Q: One arginine on a helix of the target, a PRD domain-containing protein from Lactobacillus, meets all three CDR loops of a nanobody. Here are the sequences, each numbered sequentially rather than by an antibody scheme.

Target: MQITNLISGIISIIQFQYKLTLDTNSFNYSRFITHLRILLVRLLRNHPNPNQKLDPSLLSFMKIKYNKAYDTAERIATYLHSKMGWTLDSDDKFYLVLHIFRVTSRQEK

Starting nanobody: QVQLQESGGGLVQPGGSLRLSCAASGSIDDFLFEGWYRQPPGKQREWVATIFIDGPTAYADSVKGRFAISRDNAKNTVYLQMNDLKPEDTAVYYCNALDFPGESWGQGTQVTVSS

Co-folded model of the target and the binder:
Amino acid sequence: MQITNLISGIISIIQFQYKLTLDTNSFNYSRFITHLRILLVRLLRNHPNPNQKLDPSLLSFMKIKYNKAYDTAERIATYLHSKMGWTLDSDDKFYLVLHIFRVTSRQEK
Amino acid sequence: QVQLQESGGGLVQPGGSLRLSCAASGSIDDFLFEGWYRQPPGKQREWVATIFIDGPTAYADSVKGRFAISRDNAKNTVYLQMNDLKPEDTAVYYCNALDFPGESWGQGTQVTVSS
């Protein structure tokens, strides 16, 4: 399945960037996969982001404060563009950065 | 399903203070962020402040130094302390939170700053 393959690629990027293995049995992993599936299905259907449009200064804050998650999200954006021709907008990227941060911050301990 | 309830709005004179509260109920663990937006009369909804899962805060330029967002995890409540209020702060204030299945919004609380 195309979505399943994309998720596998995204997980590989995260694990490589953070030098960790995500616990596939954890609640945080399951929640992250669910959010990824929602994002990818929406992108496949070319539906708009349903969340509130974000202030540009918030995105700038995220790049600085969550720089590793931001860099990882940029690599994922490149991967998705390479595989599907998709371009993640700023709001989708912001969403992805926070999900990466949550799923990895509980794994780095 | 998360439910959000704002309170603390009202009528206040310029230079005054109010504290808004946003109480969360339901499954509220581990929000990615919680925040405040406002909709001034006849204008589009605009971002005010955000508090992130690990505690960092961000503010719109128009409220920096006057407003402070904070969270009390024991009460599952986010606060917006609003000081040195100005007539242009008049708006319906909404809290929001992001987690599964997405963004949740409160019903809004009216803040009116008038002589």

How do they fit together?

A: Every structure and outcome here is a computed prediction, with no assay behind it. That arginine is the target's Arg102, which with Arg31 and Arg106 forms a positive patch facing the binder's Asp30 and Asp99. Nearby, the target's Leu58, Phe61, Met62, Tyr66, Tyr95, Leu98 and Phe101 offer a largely hydrophobic surface.

Q: What is the expected outcome of Gly102→Ser in the binder's CDR3?

A: Binding is likely much improved over the start. The glycine has no steady contact, and serine only grazes the target's Asn51. Elsewhere, the binder's Asp29 gains a backbone hydrogen bond to the target's Arg106, Pro56 reaches the target's Tyr66, and Phe100 reaches its His99, while the binder's Glu103 leaves Asn51 and Gln52. Serine is less flexible than glycine, so it may help by settling the loop. This variant becomes the best design so far.

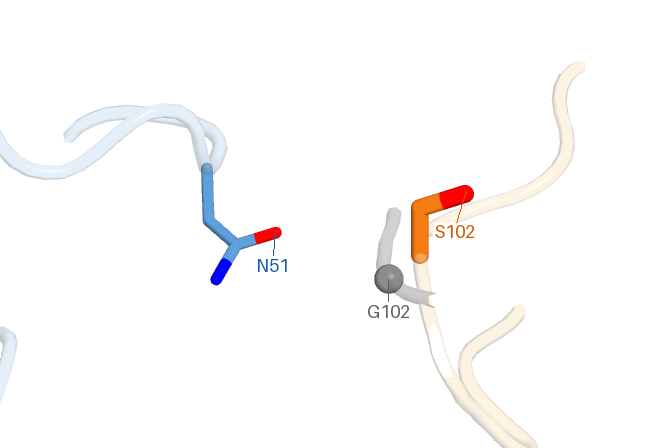
Gly102→Ser near the target's Asn51, with the old residue in gray, the new one in orange and the target's residues in blue. Each close-up shows one of several predicted models, with close polar atoms joined by dashes; the text follows the consensus of the predictions, so the two can differ.

Q: With Ser102 in place, how does Leu32→Val in CDR1 affect binding?

A: The prediction is strongly unfavourable. Leucine lies against the target's Leu98, His99 and Arg102, whereas the valine variant cannot be placed on the target with confidence. Valine is shorter and branches next to the backbone, which may suit this spot poorly. Leu32 stays.

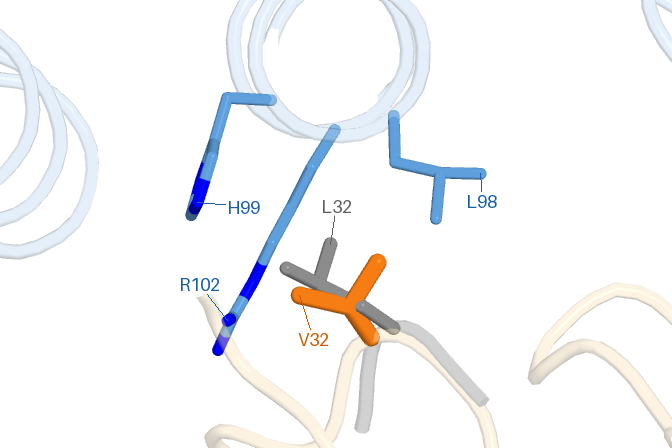
Leu32→Val with the target's Leu98, His99 and Arg102.

Q: How does the Phe33→Ile variant compare with the best design so far?

A: It probably falls short in predicted affinity, though with some doubt. This CDR1 phenylalanine spans the target's Phe94, Tyr95 and Leu98, and isoleucine keeps only Phe94. The binder's Phe100 picks up Tyr95, but Asp29 loses its bond to the target's Arg106. A flat ring seems to cover this patch better than a compact aliphatic group, and Phe33 is kept.

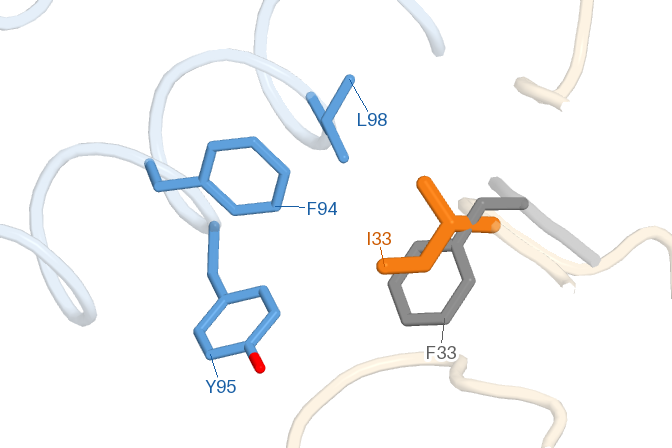
Phe33→Ile beside the target's Phe94, Tyr95 and Leu98.

Q: Is Ile53→Pro in CDR2 harmful or helpful to the complex?

A: Harmful, according to the prediction. Isoleucine rests on the target's Phe101, Arg102 and Arg106, while proline merely brushes Tyr66 and Leu98. The binder's Asp29 and Asp30 also lose their links to Arg106. Arginine has a hydrocarbon stem beneath its charged tip, and isoleucine plausibly supports it in a way the short, rigid proline cannot. Ile53 remains.

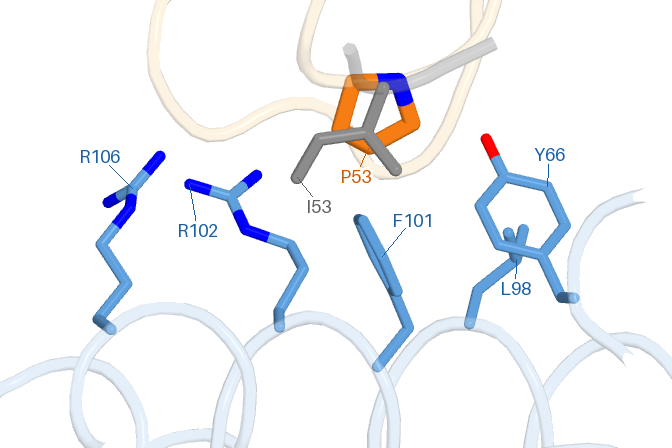
Ile53→Pro among the target's Tyr66, Leu98, Phe101, Arg102 and Arg106.

Q: What outcome is expected for Asp99→Trp in CDR3?

A: Binding is likely much impaired relative to the best design so far. Aspartate forms salt bridges with the target's Arg31 and Arg102, and tryptophan finds no lasting contact. The binder's Asp29 takes up a salt bridge with Arg31, but both it and Asp30 lose their bonds to Arg106. The likely cost is removing a negative charge from between positive side chains. Asp99 stays.

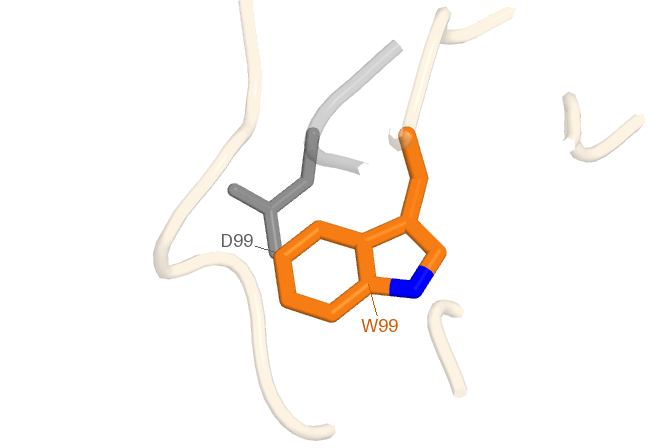
Asp99→Trp, with the earlier binder laid onto the new pose and no target residue near enough to draw.

Q: What is the effect of Glu103→Ser, further along CDR3?

A: Very unfavourable: modelled binding suffers badly. In the best design so far, this glutamate hydrogen-bonds to the target's Tyr95, while serine holds on to nothing. The binder's Ile53 and Pro56 also slip off the target's Phe101 and Tyr66. Serine can form hydrogen bonds, but it is presumably too short to make this one. Glu103 is retained.

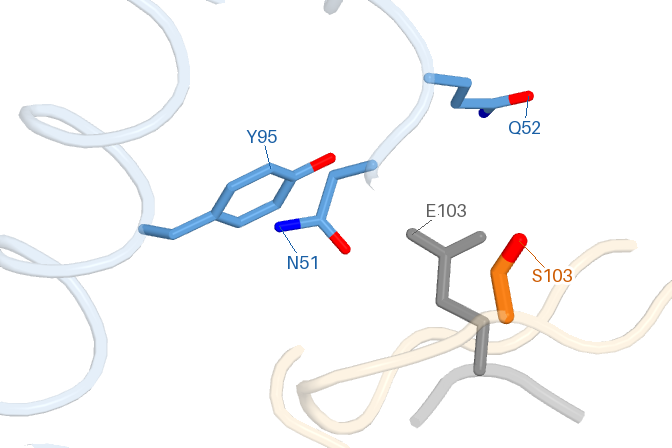
Glu103→Ser with the target's Asn51, Gln52 and Tyr95.

Q: Where does Asp29→Thr in CDR1 stand against the best design so far?

A: It falls short in predicted affinity. Asp29 makes a backbone hydrogen bond to the target's Arg106, and threonine is left with only a faint contact there. Since that bond uses the backbone, the side chain may act indirectly, by shaping the loop or by keeping negative charge near the arginine. Asp29 stays.

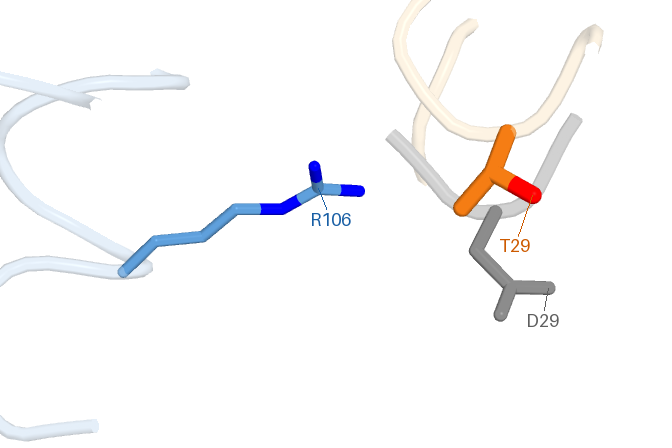
Asp29→Thr next to the target's Arg106.

Q: Does Phe52→Trp in CDR2 help or harm?

A: It is predicted to do great harm. Phenylalanine nestles among the target's Phe61, Met62, Tyr66, Phe94 and Leu98, and with tryptophan no reliable binding arrangement emerges. Both side chains are aromatic, so the likely problem is that the larger ring system overfills the space. Phe52 is kept.

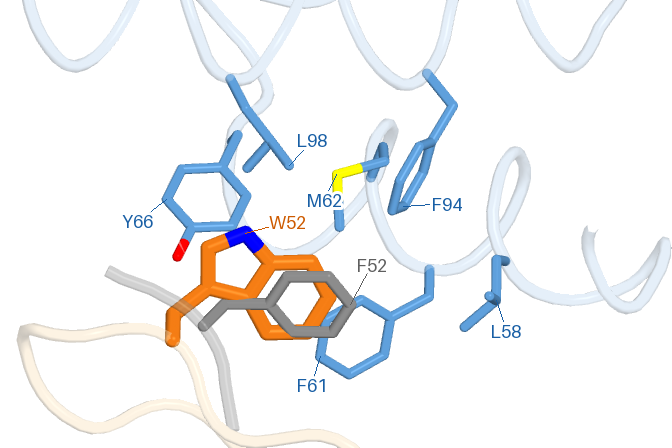
Phe52→Trp laid onto the earlier design's pose, amid the target's Leu58, Phe61, Met62, Tyr66, Phe94 and Leu98.

Q: What is expected from Pro56→Tyr in the same loop?

A: Binding is likely much weaker. Proline sits against the target's Phe61, Lys65 and Tyr66, and tyrosine keeps only Lys65. The small proline ring may both tuck against the aromatic side chains and hold the bend of CDR2, so a larger side chain ends up covering less. Pro56 remains.

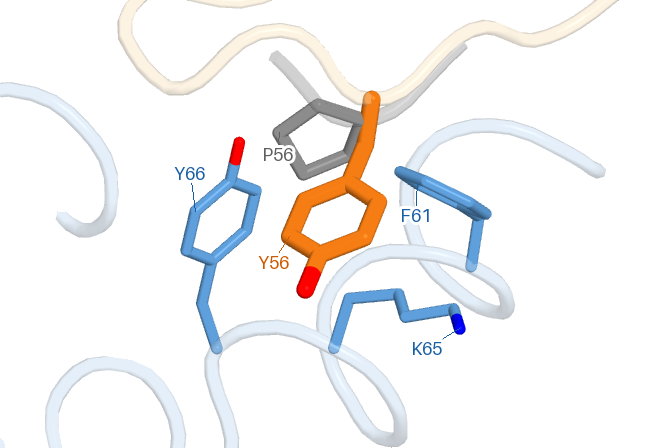
Pro56→Tyr by the target's Phe61, Lys65 and Tyr66.

Q: What does Leu32→Ile do to binding?

A: Its computed effect is strongly unfavourable. Isoleucine touches the same target residues as leucine, namely Leu98, His99 and Arg102, so the local contacts do not explain the drop. Farther off, the binder's Phe52 loses the target's Phe94, and Pro56 loses its Tyr66. Isoleucine and valine both branch next to the backbone, which suggests that shape matters here beyond hydrophobicity. Leu32 stays.

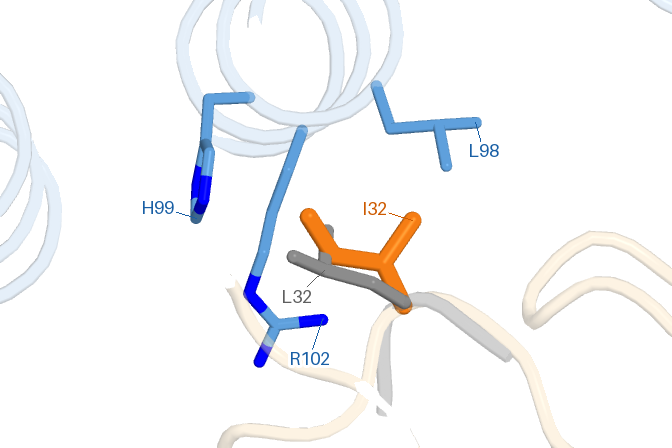
Leu32→Ile against the target's Leu98, His99 and Arg102.

Q: How does the Glu34→Met variant, in CDR1, compare?

A: It outperforms the best design so far in predicted affinity. Neither side chain keeps steady contact with the target. The binder's Phe100 shifts from the target's His35 and His99 toward Arg31, but that hardly accounts for the gain. An uncharged methionine might pack better within the nanobody and so support its loops. The variant carrying Ser102 and Met34 is now the best design so far.

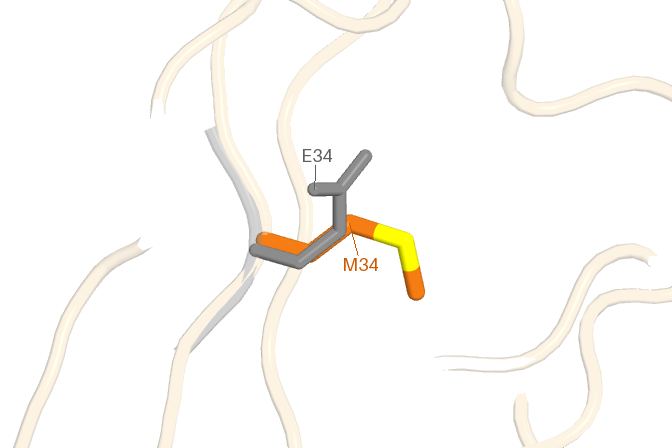
Glu34→Met, with no target residue close enough to draw.

Q: On that new background, is Phe100→Ser in CDR3 harmful or helpful?

A: Neither; it is predicted to be roughly neutral. Phenylalanine leans on the target's Arg31 and Thr34, while serine makes only glancing contact with Arg31, His99 and Arg102. The binder's Pro101 newly meets the target's Ile38, which may compensate, or the ring may simply contribute little. With no gain, the design keeps Phe100.

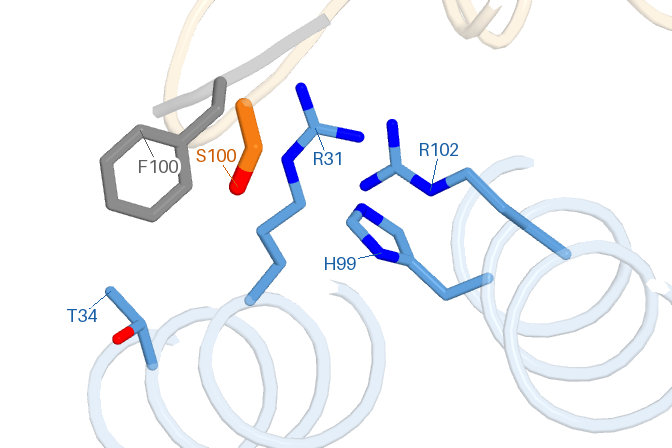
Phe100→Ser near the target's Arg31, Thr34, His99 and Arg102.

Q: What is the expected outcome of Pro101→Tyr next door?

A: Binding is likely much impaired. Proline has no steady target contact, and tyrosine adds one with the target's Ile38. However, the binder's Asp99 loses its salt bridge to the target's Arg31 and its backbone hydrogen bond to Arg102. Proline may hold CDR3 in the shape that presents Asp99, which seems worth more than the added packing. Pro101 stays.

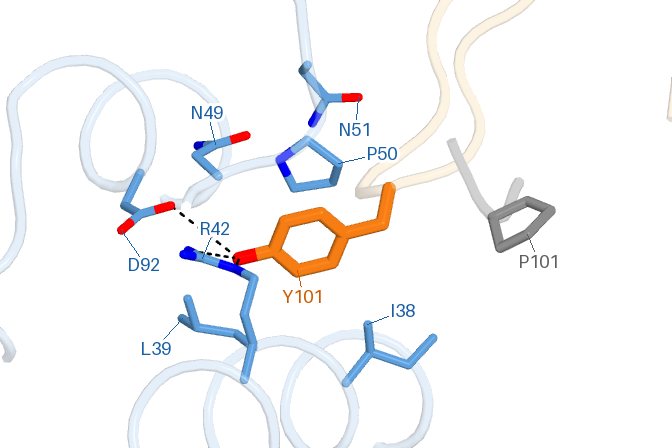
Pro101→Tyr, with the earlier binder laid onto the new pose, near target residues including Ile38, Leu39, Arg42 and Asn51.

Q: How does Asp99→Leu affect binding?

A: Very unfavourably, in the prediction. Aspartate's salt bridges to the target's Arg31 and Arg102 disappear, along with its backbone hydrogen bond to Arg102, and leucine makes no stable contact. The binder's Asp30 pairs with Arg31 instead, without restoring the result. Leucine is much nearer to aspartate in size than tryptophan is, so lost charge is a better explanation than bulk alone. Asp99 is retained.

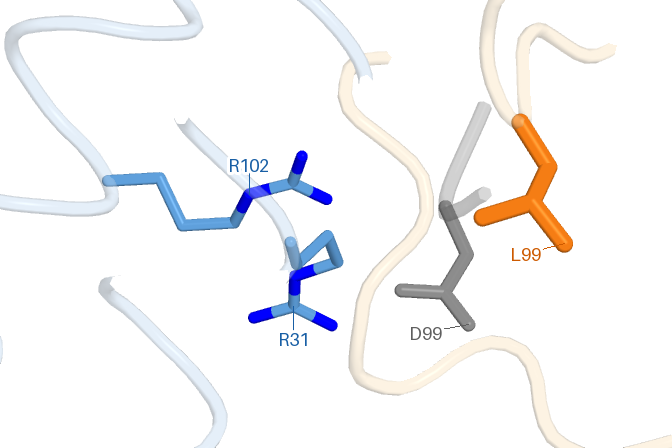
Asp99→Leu with the target's Arg31 and Arg102.

Q: How does Asp99→Trp compare now that Met34 is present?

A: It again falls far short in predicted affinity. Tryptophan replaces none of aspartate's bonds to the target's Arg31 and Arg102, and the binder's Ile53 loses its hold on the target's Arg106. The apparent need for an acidic side chain holds on both backgrounds, so Asp99 stays.

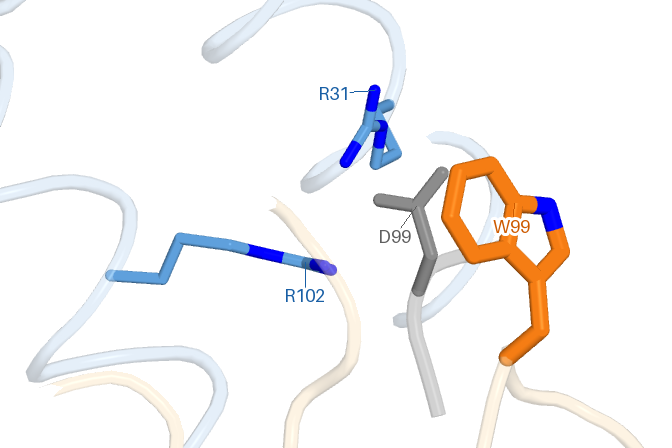
Asp99→Trp in the Met34 design, with the target's Arg31 and Arg102.

Q: Is Phe33→Trp harmful or helpful?

A: It is predicted to be very harmful. Of phenylalanine's partners on the target, Phe94, Tyr95 and Leu98, tryptophan keeps only Leu98. The binder's Asp99 also loses its backbone hydrogen bond to the target's Arg102. Both the smaller isoleucine and the larger tryptophan cover less of the patch, suggesting that a single ring fits best. Phe33 remains.

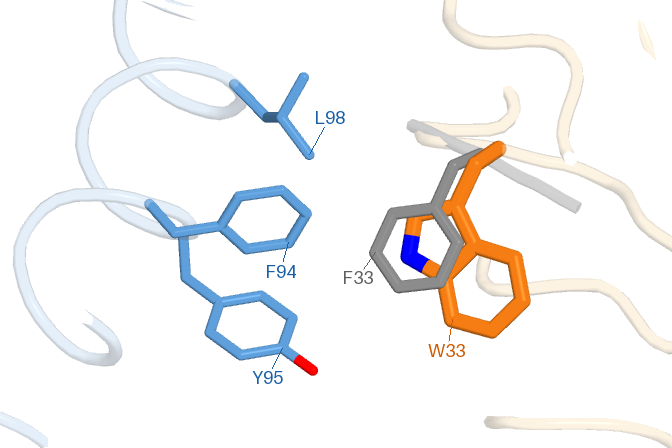
Phe33→Trp beside the target's Phe94, Tyr95 and Leu98.

Q: Which design is best overall?

A: It is Glu34→Met + Gly102→Ser, which is predicted to bind far better than the start and has a confidently modelled interface.

Final nanobody: QVQLQESGGGLVQPGGSLRLSCAASGSIDDFLFMGWYRQPPGKQREWVATIFIDGPTAYADSVKGRFAISRDNAKNTVYLQMNDLKPEDTAVYYCNALDFPSESWGQGTQVTVSS

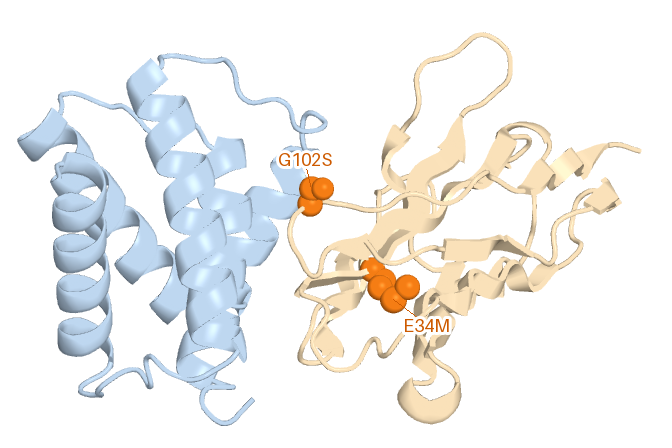
The whole final complex, with the target in pale blue, the binder in pale orange, and the side chains of Met34 and Ser102 as orange spheres.

Q: What does this target want from a binder?

A: The predictions favour acidic residues facing its positive patch. The binder's Asp99 pairs with the target's Arg31 and Arg102, and Asp29 and Asp30 attend to Arg106, although Asp30 is not tested by mutation. The binder's position 103 appears to need a long hydrogen-bond acceptor, such as glutamate, to reach the target's Tyr95.

On the hydrophobic surface, they favour closely fitted shapes: the binder's Leu32, Phe33 and Phe52 around the target's Leu98, Ile53 against its Phe101 and the arginines, and Pro56 against its Phe61. The binder's position 100 tolerates serine. Both predicted gains, Ser102 and Met34, come where the binder has little or no contact with the target, so residues that may support the loops deserve attention.

The predictions argue against tryptophan at the binder's positions 33 and 52, valine or isoleucine at 32, proline at 53, tyrosine in place of the prolines at 56 and 101, and trading away the negative charge at 29, 99 or 103.